The starting design is an antibody Fv directed at chicken otoraplin, and modelling finds no reliable placement for it on the target. All structures and binding effects described here are computed, and none has been measured.

Otoraplin: IFMDKLASKKLCADDDCVYTISLVRAEEDYNAPDCRFINIKKGQLIYVYSKLVKEKESGEFWAGSVYGEEYEDHMGTVGYFPRSLVSEQHVYQEANKTIPTTDIDFFCE

Starting Fv: VH: EVTLKESGPALVKPTQTLTLTCTFSGFSLSTLGVYVGWIRQPPGKALEWLANISSSDKKYYNPSLKNRLTISKDTSKNQVVLTMTNMDPVDTATYYCARPDLVDIDVWGQGTMVTVSS VL: DIQMTQSPSSLSASVGDRVTITCLASEDISILLAWYQQKPGKAPKLLIYATDNLQSGVPSRFSGSGSGTDYTLTISSLQPEDFATYYCQQNKKFPLTFGGGTKVEIK

The two are predicted to dock like this:
């Protein structure tokens, strides 16, 4: 289903938002409130692919996938999580491309 | 259940081109952040990284090999191919296909021994 | 290229000993350091990723630490199955590079 947009713009390292921007570590647990978001557990490493441009008081959200032994292909589903709950361990490529979000960015099951 | 298996010749003559194929299962190279790569190990010596290819078709090569390497993928067949030109006896090694990531190399094939001699 | 200097190149130890292996990078690798165990005739096996994260199925007697250029693998109480060669590997930038290895032998 198409969910409400969390933001109108996003920052990516490439035009298609497929390059990894950074590696972050979760400093706190996060329980996804709906299918746009992903669950994270304290201590997990997360690959970041895009950073939503903050609007209003909704908080700043990044999009990423959890690196973990729990997934056979090493990558979980891509989803959003609060930037405030992670610490950036390494930046692979700066997110210098400003790209409009679309309905697909917030389509999930 | 994730596996990678190397295939190719066990013996190559000097100056010939080595072609190795990695066939993998249990994961897809179309998933973001996934790589497949090659590492070699001469008998009794340390590991040497050769090349990686990403899901987005970004390719990385060990520059010490003077453009002797080419890596490519066929996502529909779950295969990655490494080509190494102008083989020399010093290139005798076990060649591993592996699944590197941005933080580690978590799954390794069993390796295939390639001997370069006349 | 980032040079990885691993020490010692070999060591002899008894079951139950605490073993420490060090890996020195020629420049800051920002915690992007993995450790592997390799037994003769076998492929390397991942032990630790991103300095201190233990891979699933790896015993808790293995631990990693470090930052910047200095990294350490520790085996708190050596077991018979731990006699192997250990390699460090940096993931900060290409080319990916490995340490020269540390062979851990029975005394």
């Amino acid at each position: 289903i198409f969910m409400d947009k969390l933001a109108s713009k996003k920052l990516c390292a490439d035009d298609d938002c497929v390059y990894t921007i950074s590696l972050v570590r979760a400093e706190e647990d996060y329980n996804a409130p709906d299918c746009r978001f992903i669950n994270i557990k304290k201590g997990q490493l997360i690959y970041v692919y895009s950073k939503l441009v903050k609007e209003k008081e909704s908080g700043e959200f990044w999009a990423g996938s959890v690196y973990g032994e729990e997934y056979e292909d090493h990558m979980g589903t891509v989803g959003y999580f609060p930037r405030s709950l992670v610490s950036e361990q390494h930046v692979y490529q700066e997110a210098n491309k400003t790209i409009p979000t679309t309905d697909i960015d917030f389509f999930c099951e | 259940e994730v596996t990678l298996k190397e295939s190719g010749p066990a013996l190559v003559k000097p100056t010939q081109t080595l072609t190795l194929t990695c066939t993998f299962s249990g994961f897809s190279l179309s998933t973001l952040g996934v790589y497949v790569g090659w590492i070699r190990q001469p008998p009794g010596k340390a590991l040497e990284w050769l090349a990686n290819i990403s899901s987005s078709d970004k390719k990385y090569y060990n520059p010490s090999l003077k453009n002797r390497l080419t890596i490519s993928k066929d996502t529909s067949k779950n295969q990655v191919v490494l080509t190494m030109t102008n083989m020399d006896p010093v290139d005798t090694a076990t060649y591993y296909c592996a699944r590197p990531d941005l933080v580690d190399i978590d799954v390794w094939g069993q390796g295939t021994m390639v001997t370069v001699s006349s | 290229d980032i040079q990885m200097t691993q020490s010692p190149s070999s060591l002899s130890a008894s079951v139950g000993d605490r073993v420490t292996i060090t890996c020195l990078a020629s420049e800051d690798i920002s915690i992007l350091l993995a450790w592997y165990q390799q037994k003769p005739g076998k492929a390397p096996k991942l032990l630790i990723y991103a300095t201190d994260n233990l891979q699933s199925g790896v015993p808790s007697r293995f631990s990693g630490s470090g930052s910047g250029t200095d990294y350490t693998l520790t085996i708190s109480s050596l077991q018979p199955e731990d006699f192997a060669t250990y390699y460090c590997q940096q993931n900060k930038k290409f080319p990916l590079t490995f340490g020269g290895g540390t062979k851990v032998e029975i005394k």

The prefixes H: and L: mark the binder's heavy and light chains, and residues without a prefix belong to otoraplin. Numbering is sequential along each chain.

Step 1 makes H:Asp101Val, H:Val103Trp and L:Leu54Lys, and predicted binding is weaker. CDR-H3 loses an acid and gains a bulky ring, while CDR-L2 gains a positive charge. Neither design can be placed with confidence, so contacts cannot explain the result. The starting design remains the baseline, the best design so far, on which the next step builds.

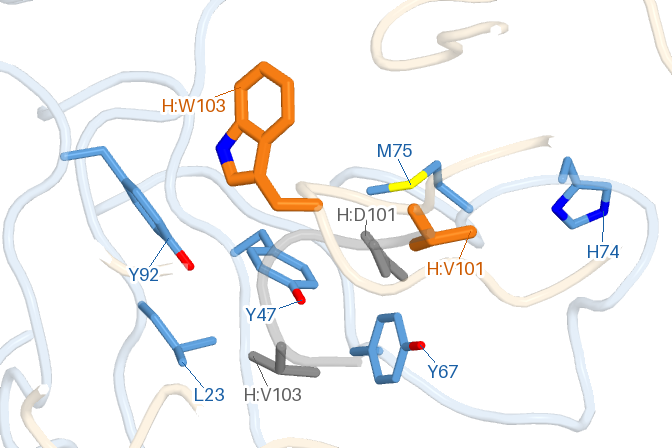
H:Asp101Val and H:Val103Trp near Tyr47, Tyr67 and His74, with old side chains gray, new ones orange and target residues blue. These views use one predicted model apiece and draw its polar contacts as dashes; the text follows the consensus of the predictions, so the two can differ.

Step 2 combines H:Gly33Lys, H:Lys58Val and H:Asp104Pro, which also weakens predicted binding. All three heavy-chain CDRs are altered, and proline may restrict the shape of CDR-H3, but the placement is still too uncertain to interpret. The changes are dropped.

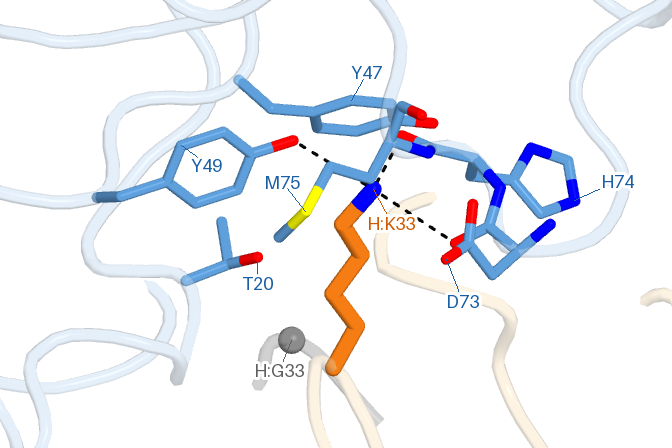
H:Gly33Lys near Thr20, Asp73 and His74, with the old binder laid onto the new pose.

Step 3 introduces H:Gly33Glu, H:Val103Ile and L:Ser30Asp. Predicted binding is stronger, and this design becomes the baseline. The Fv now has a defined position. In CDR-H3, H:Ile103 rests against Leu23, Tyr47 and Tyr67, a largely nonpolar patch suited to a branched hydrocarbon. In CDR-L1, L:Asp30 hydrogen-bonds to His90. H:Glu33, in CDR-H1, makes no consistent contact. No single change can be given the credit.

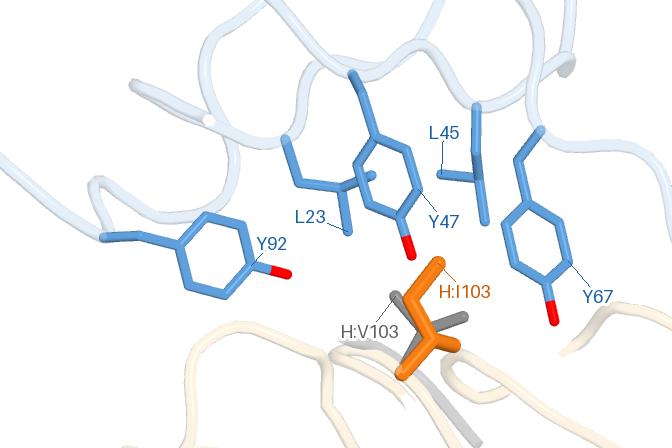
H:Val103Ile among Leu23, Tyr47 and Tyr67.

With H:Phe27Trp, H:Ile103Gly and L:Asp30Tyr in step 4, predicted binding is much weaker, so the baseline stays. The defined placement is lost. Glycine removes the side chain that covered the nonpolar patch, and larger rings replace the residues that met Glu72 and His90. Both lost packing and crowding are plausible causes.

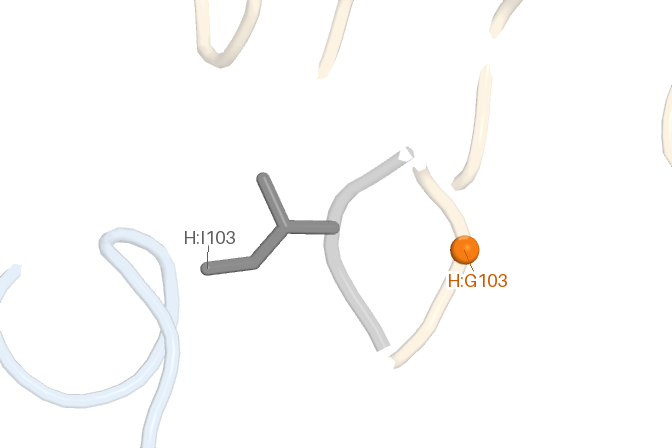
H:Ile103Gly, with the old binder laid onto the new pose and no target residue close enough to draw.

Step 5 tries H:Leu32Phe, H:Leu102Gly and L:Asp52Ser, and predicted binding is again much weaker. In the baseline, H:Leu32 touches Val18 and Met75, H:Leu102 lies against Thr20, Tyr47 and Tyr92, and L:Asp52 forms a salt bridge with Arg25. Removing a hydrophobic anchor and a charge pair together may be why the variant finds no settled position. It is discarded.

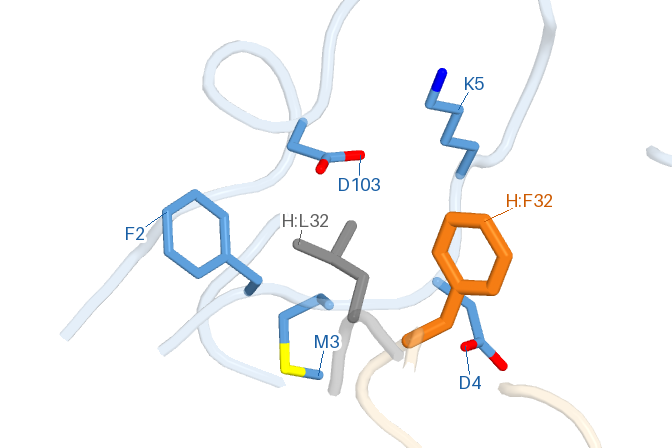
H:Leu32Phe near Phe2, Met3 and Asp4, with the old binder superimposed on the new pose.

Step 6, comprising H:Arg99His, L:Ile31Asn and L:Lys92Leu, sharply weakens predicted binding and is set aside. Histidine may be too short for the hydrogen bond that H:Arg99 gave to the backbone of Glu72. The light-chain changes alter the polarity of residues that touched Gln89 and His90. With no dependable placement, the cause stays unresolved.

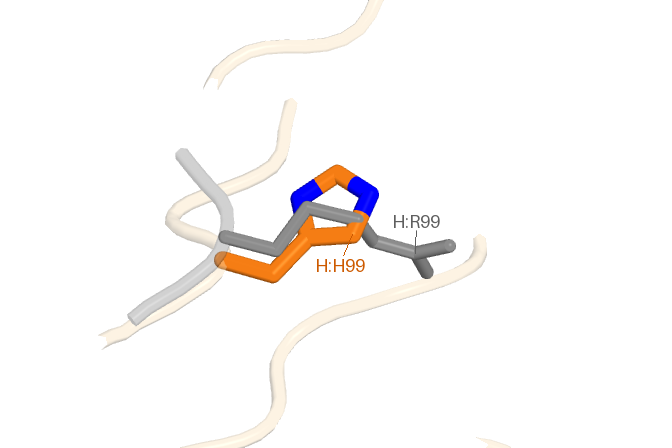
H:Arg99His, with the old binder overlaid on the new pose and no target residue within drawing range.

Step 7 makes H:Ile103Leu, L:Asp30Ser and L:Lys92Leu. Predicted binding is weaker, and the baseline holds. The placement again becomes uncertain. Leucine is about as hydrophobic as isoleucine but branches differently, so it might fit the Leu23 patch less well. Alternatively, the cost may lie in altering both partners of His90.

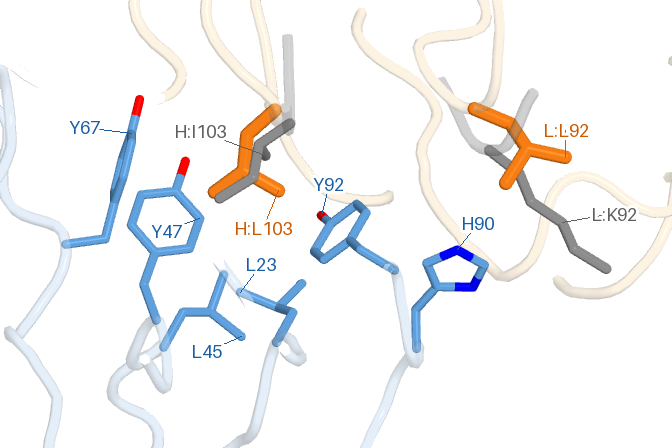
H:Ile103Leu and L:Lys92Leu with Leu23, Tyr47, Tyr67 and His90.

In step 8, H:Asp101Thr, H:Ile103Val and L:Gln55Glu leave predicted binding about the same and are not kept. H:Thr101 touches His74 but lacks the aspartate's hydrogen bonds to Tyr67 and His74. The shorter H:Val103 no longer reaches Tyr47, and L:Glu55 puts a negative charge beside Glu69. H:Glu33 does gain contact with Met75, but the contacts do not readily explain why these apparent losses cost so little.

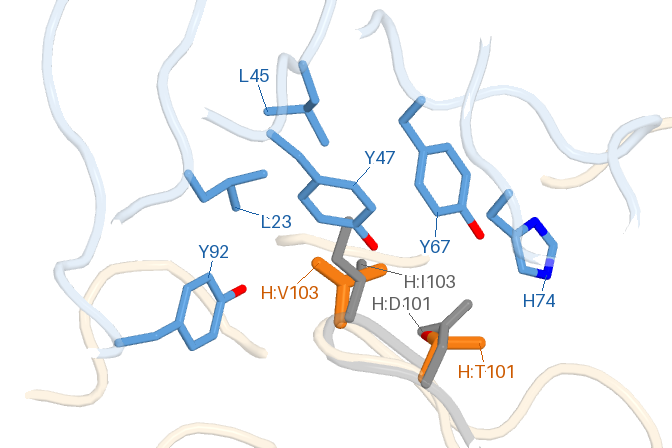
H:Ile103Val and H:Asp101Thr with Leu23, Tyr47, Tyr67 and His74.

Step 9 combines H:Val34Ile, H:Asp104Ser and L:Lys92Val, and predicted binding is much stronger. All three enter the baseline. The larger H:Ile34 reaches Asp73, and nearby H:Thr31 gains a hydrogen bond to the same residue. Meanwhile, H:Ser104 gives up a hydrogen bond to Tyr67, and L:Val92 only grazes His90. A closer fit of CDR-H1 may outweigh these losses, and removing two charges could make the interface cheaper to strip of water.

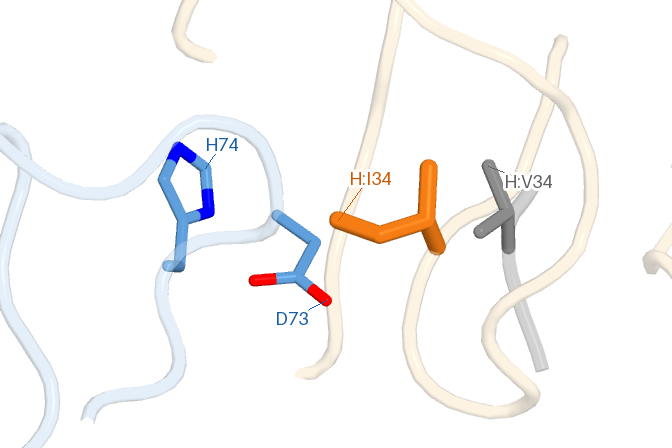
H:Val34Ile beside Asp73 and His74.

Step 10 alters CDR-L2 with L:Ala50Asp, L:Gln55Glu and L:Ser56Tyr. Predicted binding is much weaker, and the changes are rejected. L:Ala50 had lightly brushed Arg25 and Leu45, while L:Gln55 and L:Ser56 lay against Glu69, the serine's backbone hydrogen-bonding to it. The variant has no reliable placement, perhaps because the loop cannot accommodate two extra acids and a ring. L:Glu55 appeared in step 8 without a net penalty, so it cannot simply be blamed.

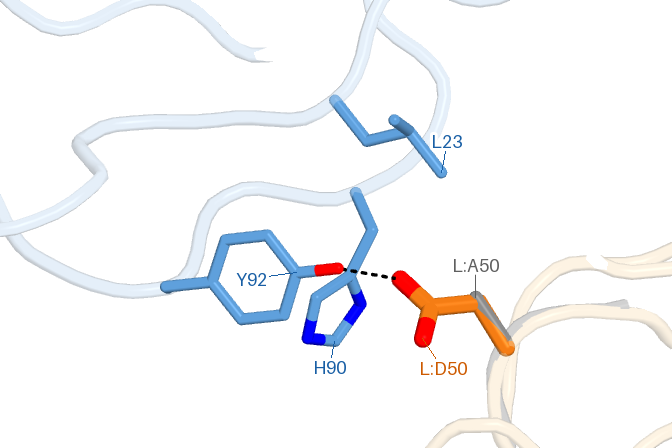
L:Ala50Asp near Leu23, His90 and Tyr92, with the old binder laid onto the new pose.

Step 11 brings H:Leu32Phe, H:Ile103Val and L:Val92Tyr, giving weaker predicted binding. H:Phe32 keeps the leucine's contacts with Val18 and Tyr19, L:Tyr92 leans on His90, and CDR-L2 gains contacts with Leu45 and Glu69. However, H:Val103 again falls short of Tyr47, and the hydrogen bonds from H:Thr31 to Asp73 and from H:Arg99 to the Glu72 backbone disappear. These heavy-chain losses may dominate. The baseline is retained.

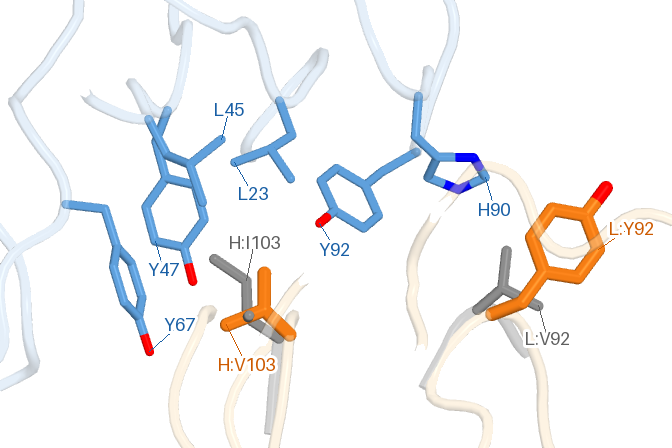
H:Ile103Val and L:Val92Tyr with Leu23, Tyr47, Tyr67 and His90.

After H:Leu32Phe, H:Pro100Val and L:Gln55Lys in step 12, predicted binding is slightly stronger, and the variant becomes the baseline. L:Lys55 forms a salt bridge with Glu69, which neutral glutamine could not, a plausible source of the gain. H:Phe32 still meets Val18 and Tyr19, and H:Val100, like the proline, has no steady partner. Elsewhere, L:Leu32 gains contact with Tyr92, but H:Arg99 loses its bond to Glu72 and L:Ser56 its packing against Glu69.

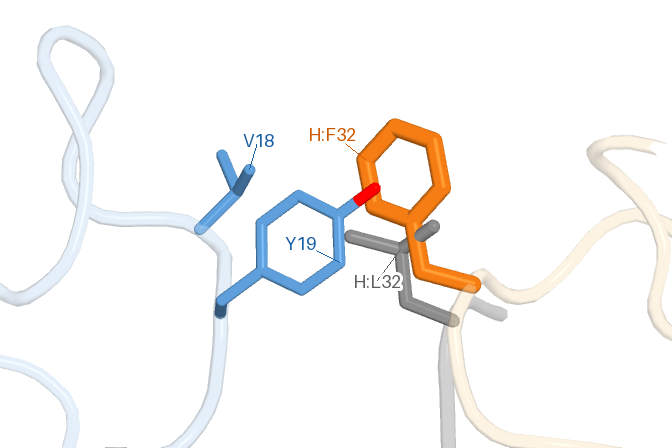
H:Leu32Phe beside Val18 and Tyr19.

Step 13 makes H:Glu33Trp, L:Tyr49Arg and L:Lys55Asn. Predicted binding is much weaker, and none is kept. By now H:Glu33 hydrogen-bonds to both the backbone and side chain of Thr20, whereas tryptophan only rests against Tyr19 and Thr20. In the framework, L:Arg49 bonds to Tyr67 and takes over the Glu69 salt bridge from L:Lys55, but loses the tyrosine's contact with Leu45. H:Phe32 also leaves Val18. The new contacts, including some with Glu72, apparently fail to compensate.

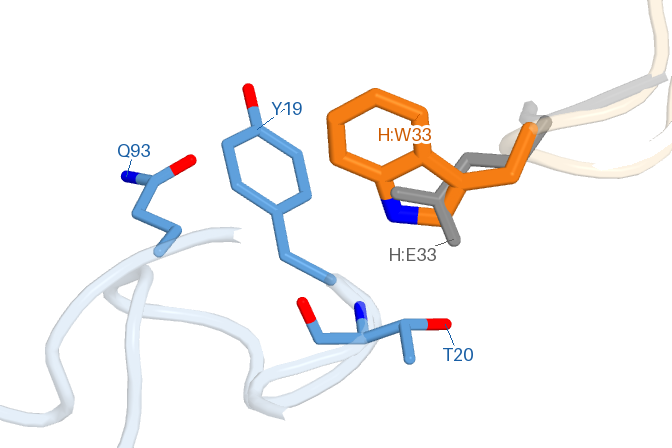
H:Glu33Trp near Tyr19, Thr20 and Gln93.

Step 14 tries H:Phe32Leu, L:Asp30Asn and L:Val92Thr, and predicted binding is essentially unchanged, so the baseline stands. H:Leu32 covers the same target residues as phenylalanine. L:Asn30 preserves the hydrogen bond to His90, suggesting that this contact needs no negative charge. L:Thr92 only skims His90, while contacts gained elsewhere with Tyr19, Glu69 and Glu72 may offset any loss.

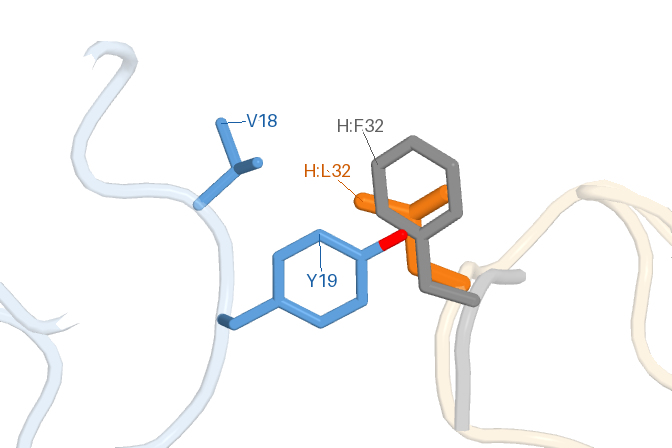
H:Phe32Leu beside Val18 and Tyr19.

The best design is therefore that of step 12, carrying the changes from steps 3, 9 and 12. Its interface is modelled with confidence, and its predicted binding is much stronger than at the start.

Final Fv: VH: EVTLKESGPALVKPTQTLTLTCTFSGFSLSTFEIYVGWIRQPPGKALEWLANISSSDKKYYNPSLKNRLTISKDTSKNQVVLTMTNMDPVDTATYYCARVDLISIDVWGQGTMVTVSS VL: DIQMTQSPSSLSASVGDRVTITCLASEDIDILLAWYQQKPGKAPKLLIYATDNLKSGVPSRFSGSGSGTDYTLTISSLQPEDFATYYCQQNVKFPLTFGGGTKVEIK

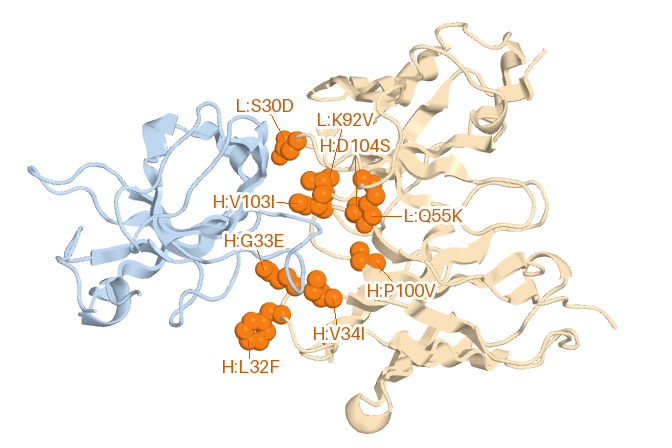
The final complex, with otoraplin pale blue, the binder pale orange and side chains that differ from the start as orange spheres.

Against otoraplin, the predictions favor a hydrophobic CDR-H3 tip, with H:Leu102 and H:Ile103 covering Leu23, Tyr47, Tyr67 and Tyr92, and aromatic L:Tyr49 against Leu45. Around it they favor polar partners: H:Glu33 for Thr20, H:Thr31 for Asp73, and H:Arg99, H:Asp101 and H:Asp106 for His74. H:Ile34 adds packing at Asp73, while L:Asp52 and L:Lys55 complement the charges of Arg25 and Glu69. Leucine or phenylalanine appears to serve at H:32, and aspartate or asparagine at L:30.

The predictions disfavor glycine at the CDR-H3 tip, bulky rings in place of the hydrogen-bonding residues at H:33 and L:30, and combined extra acid and bulk in CDR-L2. Because the changes came in groups, each of these preferences remains an inference.